The target is an MmcQ/YjbR family DNA-binding protein from Amycolatopsis: MLEPAEVRRIAMALPEVTEAGEGTTPCFQVRRRTFAALVADGTRAHLHLKEADVRAAVEEDPAVFSGQIRQRRLLLEVDLATVDPELFRGLTERAWAWRAPRRLADAGGR

The starting antibody Fv, with its heavy (HC) and light (LC) chains each numbered sequentially, is: VH: QVQLVQSGAEVRKPGASVKVSCKASGDIFKVRTVSWVRQAPGQGLEWMGSIIPYFGITAYAQKFQGRVTITADESTSTAYMELSSLRSEDTAIYYCARSKKYPGEFDSWGKGTLVTVSS VL: DIQMTQSPSTLSASIGDRVTITCRASEGISNNLAWYQQKPGKAPKLLIYKASTLQSGAPSRFSGSGSGTDFTLTISSLQPDDFATYYCQQDYKSPLTFGGGTKLEIK

In silico complex, binder last:
Amino acid sequence: MLEPAEVRRIAMALPEVTEAGEGTTPCFQVRRRTFAALVADGTRAHLHLKEADVRAAVEEDPAVFSGQIRQRRLLLEVDLATVDPELFRGLTERAWAWRAPRRLADAGGR
Amino acid sequence: QVQLVQSGAEVRKPGASVKVSCKASGDIFKVRTVSWVRQAPGQGLEWMGSIIPYFGITAYAQKFQGRVTITADESTSTAYMELSSLRSEDTAIYYCARSKKYPGEFDSWGKGTLVTVSS
Amino acid sequence: DIQMTQSPSTLSASIGDRVTITCRASEGISNNLAWYQQKPGKAPKLLIYKASTLQSGAPSRFSGSGSGTDFTLTISSLQPDDFATYYCQQDYKSPLTFGGGTKLEIK
């Protein structure tokens, strides 16, 4: 149960994050690499995670999480009406860390 | 088919810390959420926090934020809960439980670990 | 935090009785409610999840109903094994919260 403004706050709290895109489909980037996006008019989110992470999340709760193919990449799609906010925050941080340059991700983990 | 085996009873003085373990036996640990729930004598159930071992993602009740640390070791299929700055009101049975889904629906429980905090 | 209010706190009943225990959430939780049974000296045991889905291995005399804020656990015909304390619990959002419990005693 996350509103788009809360998703934005979670993403923008991470180091060197910028918001791109227009209207109801903004995406969040670290050094121009997308790690998260709002989709479906703000009712769902996409997180850019390793394939293994996407599969693990879907296995944990297939009612909340699904895998989506976009531009030949497997992404995690999240139902924002039903997801636990702390789980979403942790997954978003994991997506950021995977997409961020290695030195930035290592420093942020300290 | 999952059994949760908890470490034995503990006695501590106020101000100390305690670390309770919860070992899962059975075939699935990685993605299954482990939660910690306590019950003071004669009282109800109180959720403390949870971890998803694969992700290392934790959630804590705000009441315990800063005093509780929940960790997991996938290689030994063991979750841990450490509670610091103990007070007499922390005397309770501490249960670990496995969730059907994060964060709730606790379908398997350990037998509990009694932690007694006395001066 | 979502507060869960159970009533009654204690209930006396006879074997064979139909028993109803209620649980009220301080805000809407959809169907994100579980019921647990706990006997003295034992860990809690999941009976019902998603408000109305009976857990595998739970007796069919247990049923749950409700959504939103008002929920009910029903035992259709009370058996000796059913004397215990019952807890509701919301898993809609953190922190997860339990009701105060209903102790079901023999009359």

All structures and binding outcomes here are computed predictions, not measurements.

The first step pairs HC Y54L with HC F55A. HC Tyr54 hydrogen-bonds to target Asp53 and rests on Ala56, while HC Phe55 covers target Asp53, Ala56, Ala57, Leu91 and Arg94. Under these swaps, predicted binding is worse. No reliable pose emerges, probably because removing both rings leaves much of this helical surface uncovered.

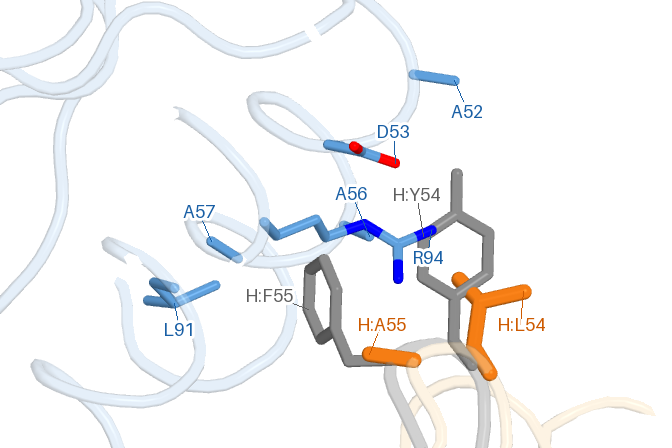
HC Y54L and F55A are overlaid on the earlier pose near target Asp53, Ala56 and Arg94, with old side chains gray, new ones orange and target residues blue. Only one of the repeated predictions is pictured each time, with dashes for its possible hydrogen bonds; the text goes by what most predictions agree on, which may be fewer bonds.

Step two makes HC F55I alone, replacing the ring that spans target Ala56, Ala57 and Leu91. Given this swap, the variant is expected to fall short of the starting design. Its placement is uncertain. Isoleucine is hydrophobic too, so its shape, branched close to the backbone, may be the difficulty.

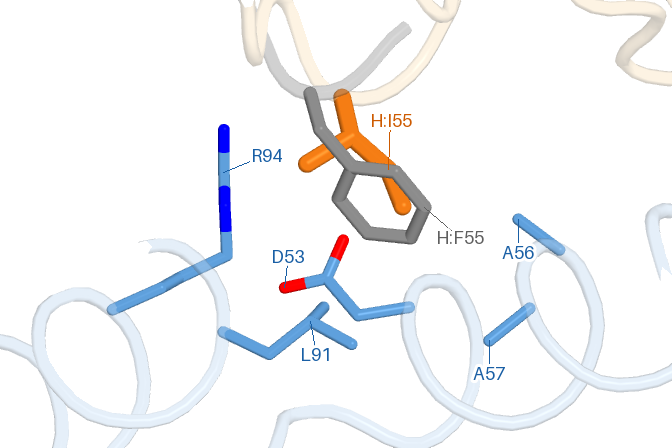
HC F55I is shown with target Ala56, Ala57, Leu91 and Arg94.

Step three combines HC F55E and I57Y. Both original residues touch target Leu91, and HC Ile57 also lies against target Leu87 and Gly90. If these swaps are applied, binding is predicted to go down. No clear pose results. Burying a carboxylate near target Asp53 could be costly, as could fitting tyrosine into an isoleucine's space.

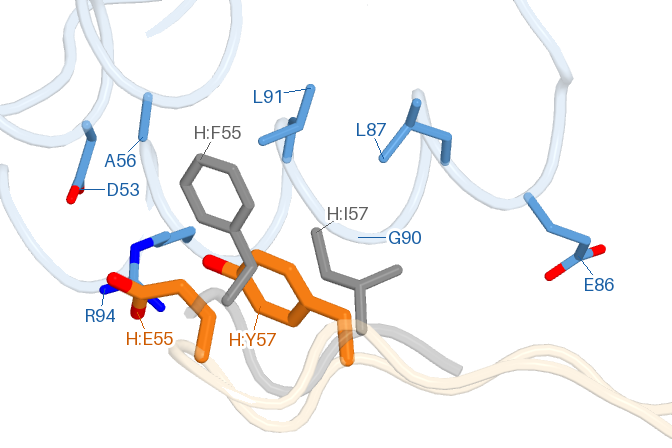
HC F55E and I57Y are overlaid on the earlier pose beside target Asp53, Leu87, Gly90 and Leu91.

Step four, HC R32Y, changes an arginine that only grazes target Glu60. Under this swap, modelled binding is worse. The new contacts are unresolved, but a positive charge may help near this acidic surface even with little direct contact.

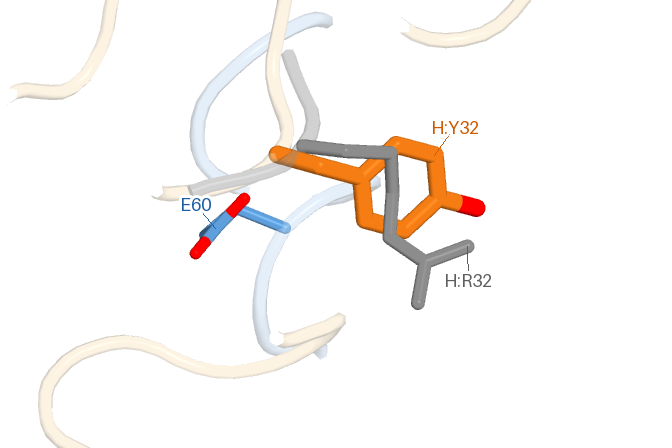
HC R32Y is shown beside target Glu60.

Step five brings LC K93N and S94F. LC Lys93 brushes target Asp84, to which LC Ser94 makes a hydrogen bond. Given this pair, the variant is expected to bind less well than the best design so far. It finds no dependable pose. The lost charge, the lost hydroxyl or the added bulk could each be responsible.

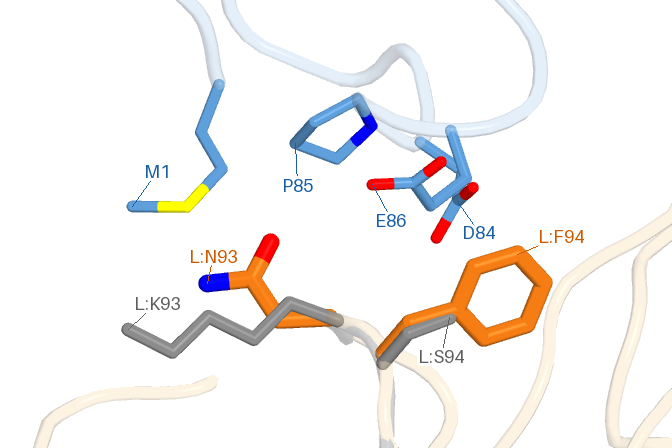
LC K93N and S94F are overlaid on the earlier pose near target Asp84, Pro85 and Glu86.

Step six, HC R32G, removes the side chain that skims target Glu60. If it is applied, computed binding goes down. The pose is uncertain; glycine gives up the charge and may also loosen the loop.

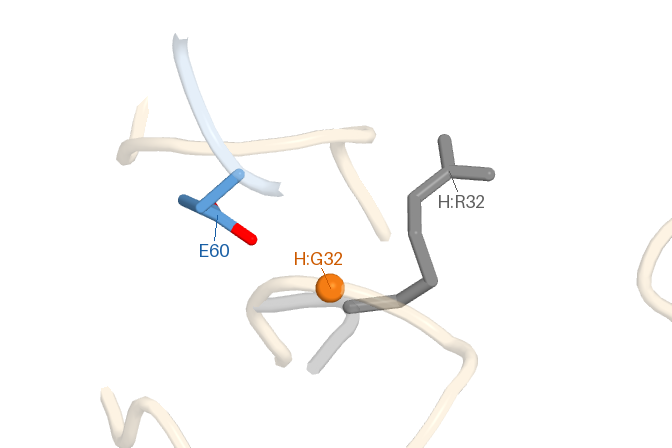
HC R32G is overlaid on the earlier pose next to target Glu60.

Step seven, HC K100I, replaces a lysine with no lasting target contact. Under this swap, predicted binding is worse. No firm pose is found, and contacts do not explain the loss, although another positive charge has gone.

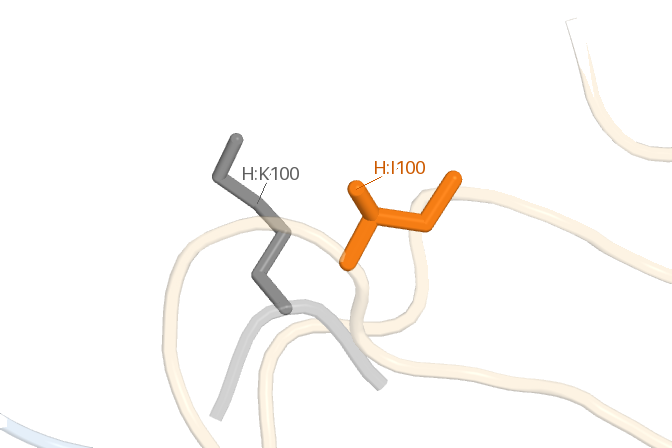
HC K100I is overlaid on the earlier pose, with no target residue near enough to draw.

Step eight joins HC F55L, at the ring over target Ala57 and Leu91, to LC S94T, at the hydroxyl bonded to target Asp84. Given both, the variant is expected to roughly equal the best design so far, and neither is kept. The leucine retains target Asp53, Ala56 and Arg94 but misses Ala57 and Leu91. The threonine nestles against target Asp84, bonding through both side chain and backbone, while HC Tyr54 trades its bond to target Asp53 for contact with Ala52. Gains and losses plausibly cancel.

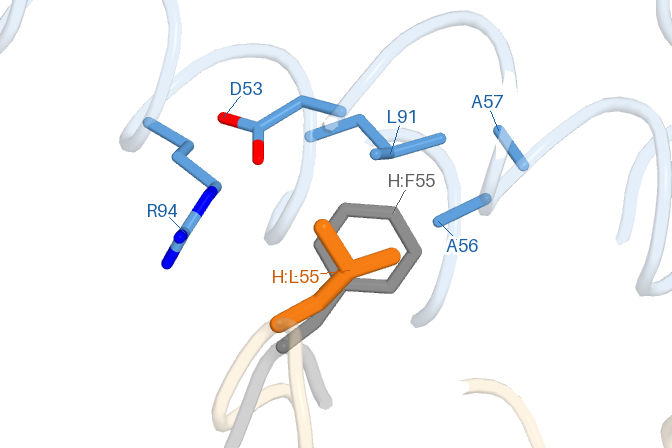
HC F55L is shown among target Asp53, Ala56, Ala57, Leu91 and Arg94.

Step nine makes HC I52N and Y54K. HC Ile52 sits against target Glu60 and Leu87, and HC Tyr54 against target Asp53 and Ala56. If both are swapped, binding is predicted to fall. The variant cannot be placed reliably. Any attraction the lysine brings apparently fails to repay the lost nonpolar packing.

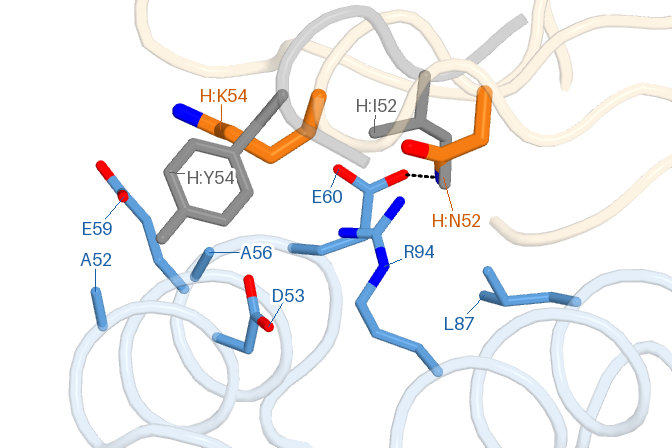
HC I52N and Y54K are shown with target Asp53, Ala56, Glu60 and Leu87.

Step ten couples HC R32V, at the fringe of target Glu60, with HC F55L, over target Ala56 and Leu91. Under this pair, modelled binding is worse, and the pose is unclear. Since the leucine was tolerated in step eight, suspicion falls on losing arginine, though LC Thr94 may have compensated there.

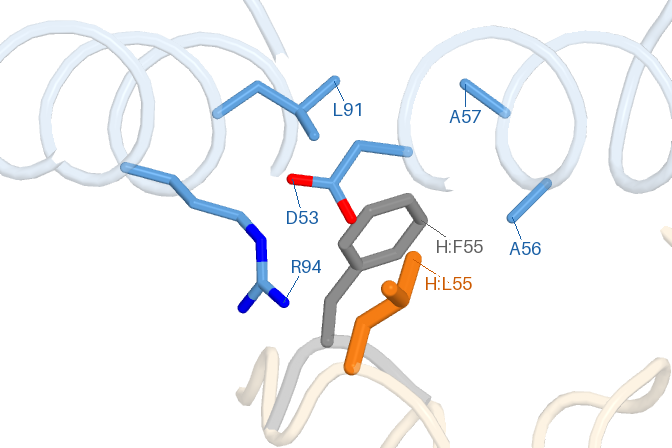
HC F55L is overlaid on the earlier pose near target Ala56, Leu91 and Arg94.

Step eleven introduces HC Y102H and LC Y92H. HC Tyr102 contacts target Glu60, Asp84 and Leu87, with a backbone hydrogen bond to Glu60; LC Tyr92 just reaches target Met1. Given these swaps, the variant is expected to bind about as well as the best design so far, which stays unchanged. The HC histidine merely grazes target Asp61, and the LC histidine target Pro85. These sparse contacts do not explain the level result.

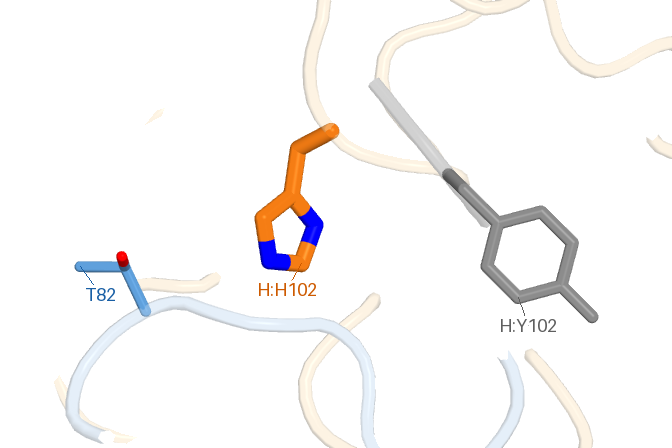
HC Y102H is shown near target Thr82, with the old binder overlaid on the new pose.

Step twelve, HC R32L, again replaces the arginine bordering target Glu60. If it is applied, predicted binding drops, with no settled pose. Tyrosine, glycine and leucine all fare poorly here, which points to charge more than size.

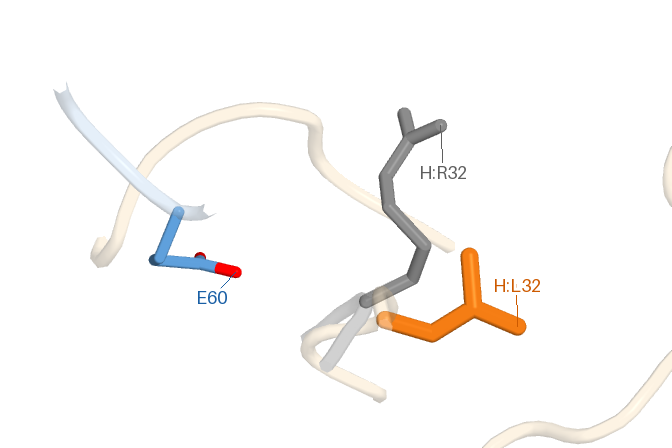
HC R32L is overlaid on the earlier pose beside target Glu60.

Step thirteen, HC Y102E, replaces the ring lying against target Glu60, Asp84 and Leu87. Under this swap, computed binding is worse. The pose is unresolved, but a carboxylate between two acidic residues would probably be repelled and would cover the leucine poorly.

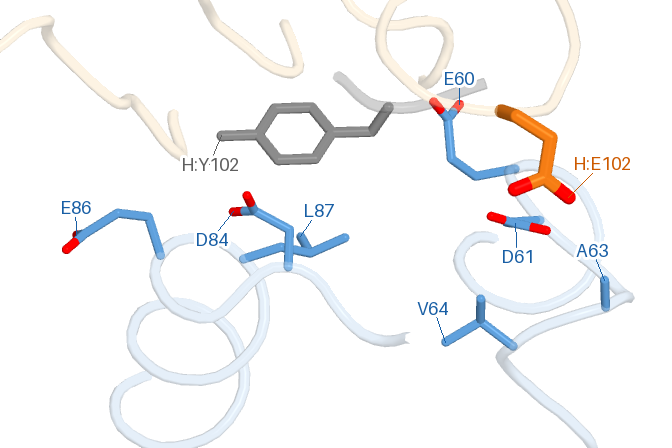
HC Y102E is overlaid on the earlier pose among target Glu60, Asp84 and Leu87.

Step fourteen changes the same tyrosine through HC Y102W and adds LC K93R, where lysine lightly touches target Asp84. Given these swaps, the variant is expected to far surpass the best design so far, and both are carried forward. The tryptophan lies on target Asp84 and Leu87 and hydrogen-bonds to Asp84, though the Glu60 contacts lapse. The arginine rests on target Pro85. A broader ring and a longer cation may together grip this region better, but their shares cannot be separated.

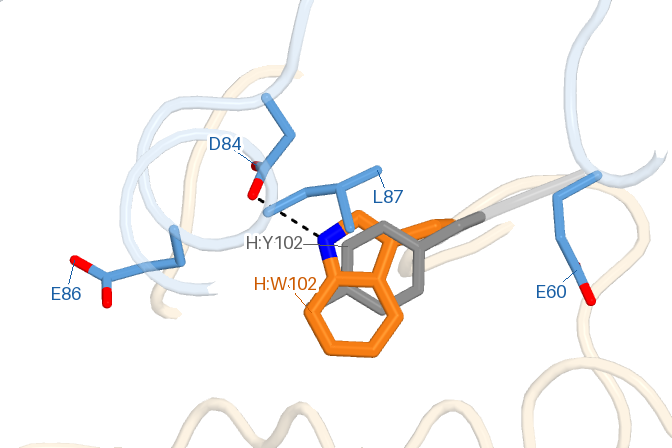
HC Y102W is shown with target Glu60, Asp84, Glu86 and Leu87.

Step fifteen applies HC F55E and LC R93N to this new design, removing the ring over target Ala56 and Leu91 and the arginine on target Pro85. If both are made, binding is predicted to go down sharply. No trustworthy pose remains. Each swap probably sacrifices packing, and each makes the binder more negative against an acidic site.

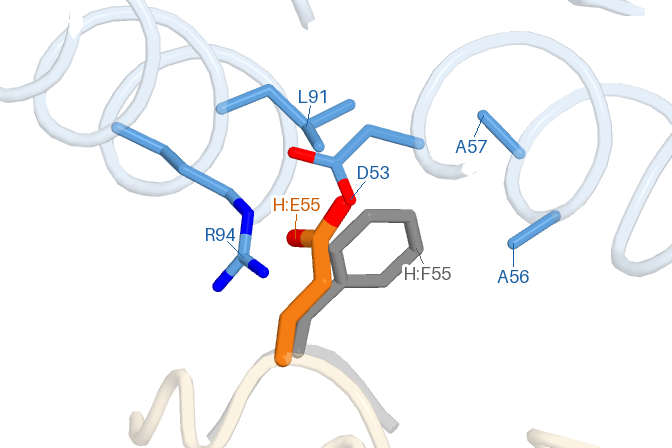
HC F55E is overlaid on the earlier pose near target Asp53, Ala56, Leu91 and Arg94.

Step sixteen makes HC Y54N and F55W. HC Tyr54 now bonds to target Asp53 and the Ala52 backbone, while HC Phe55 covers its usual patch and makes a backbone hydrogen bond to target Arg94. Under these swaps, predicted binding is worse. The new tryptophan keeps the patch and bonds to target Asp53 instead of Arg94, and HC Trp102 gains a backbone bond to target Glu60. The asparagine, however, scarcely reaches target Arg94, so losing the tyrosine may outweigh the gains.

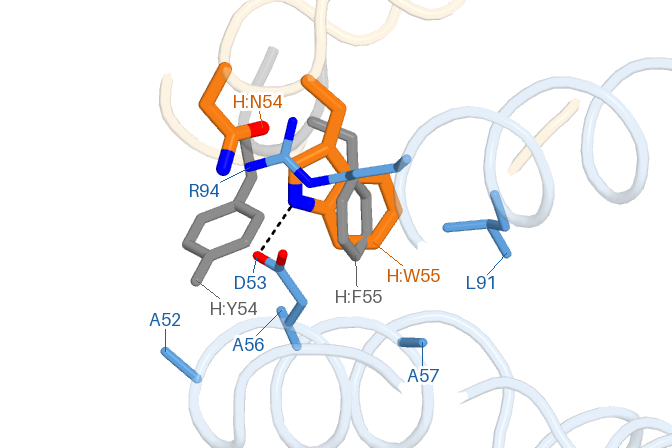
HC Y54N and F55W are shown with target Ala52, Asp53, Ala56 and Arg94.

Step seventeen, HC F29S, replaces a phenylalanine with no persistent target contact. Given this swap, the variant is expected to surpass the best design so far, and it is kept. The serine also stays off the target, but HC Trp102 gains packing and a backbone bond with target Glu60. The effect is presumably indirect, perhaps through a shift in the loops.

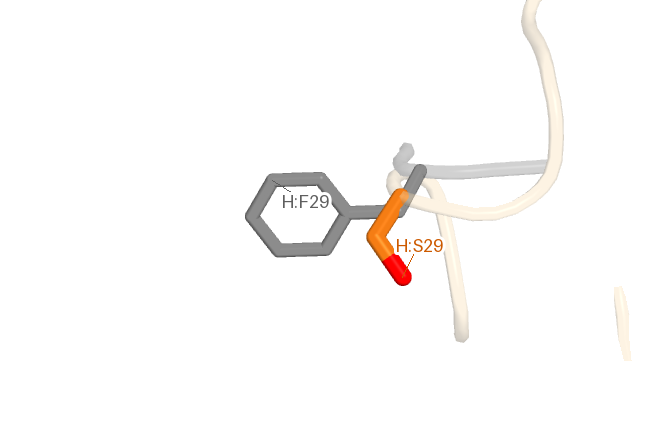
HC F29S is shown, with no target residue close enough to draw.

Step eighteen pairs HC K101R with HC W102F. The lysine leans on target Asp61, and the tryptophan engages target Glu60, Asp84 and Leu87. If these swaps are applied, predicted binding goes up, and both are kept. HC Arg101 stays on target Asp61, while HC Phe102 covers target Asp84 and Leu87 and keeps the backbone bond to Glu60. HC Arg32 gains packing on target Glu60, and HC Ile52 on target Leu87. Hydrogen bonds to target Asp84 from HC position 102 and LC Ser94 disappear, as does that between HC Phe55 and target Arg94. Closer packing may more than repay them.

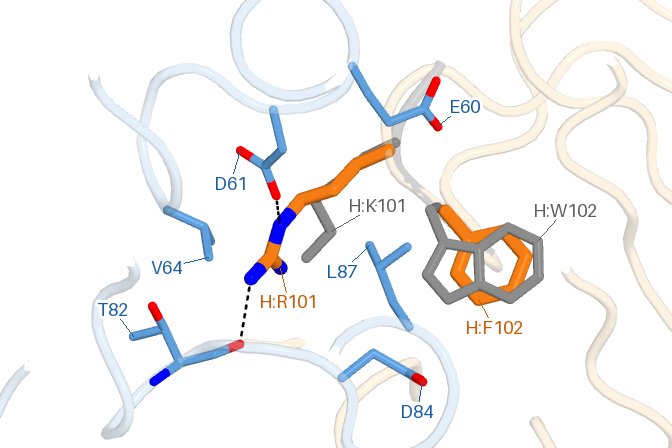
HC K101R and W102F are shown with target Glu60, Asp61, Asp84 and Leu87.

The best design overall carries HC F29S, K101R and Y102F with LC K93R. It is predicted to bind far better than the start, with moderate confidence in its interface: VH: QVQLVQSGAEVRKPGASVKVSCKASGDISKVRTVSWVRQAPGQGLEWMGSIIPYFGITAYAQKFQGRVTITADESTSTAYMELSSLRSEDTAIYYCARSKRFPGEFDSWGKGTLVTVSS VL: DIQMTQSPSTLSASIGDRVTITCRASEGISNNLAWYQQKPGKAPKLLIYKASTLQSGAPSRFSGSGSGTDFTLTISSLQPDDFATYYCQQDYRSPLTFGGGTKLEIK

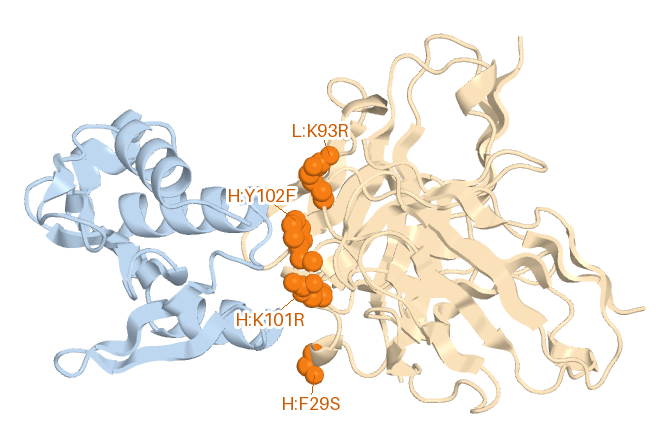
The final complex is shown with the target pale blue, the binder pale orange and side chains that differ from the start as orange spheres.

The predictions favor a binder that lays nonpolar side chains across target Ala56, Ala57, Leu87 and Leu91 and meets the surrounding acids with hydrogen-bond donors and positive charge. HC Ile52, Tyr54, Phe55 and Ile57 form the core, with the tyrosine bonding to target Asp53 and HC Thr33 to target Glu60. HC position 102 suits an aromatic ring over target Asp84 and Leu87, either tryptophan or phenylalanine in the leading designs.

At the rim, the predictions favor HC Arg32, which ends in a salt bridge with target Glu59, along with HC Lys100. Arginines at HC 101 and LC 93 fit this pattern, though each arrives with a partner swap. Away from the interface, serine is preferred to phenylalanine at HC 29. The changes to avoid are acidic residues at HC 55 or 102, isoleucine at HC 55, loss of HC Tyr54 and removal of the rim's positive charges.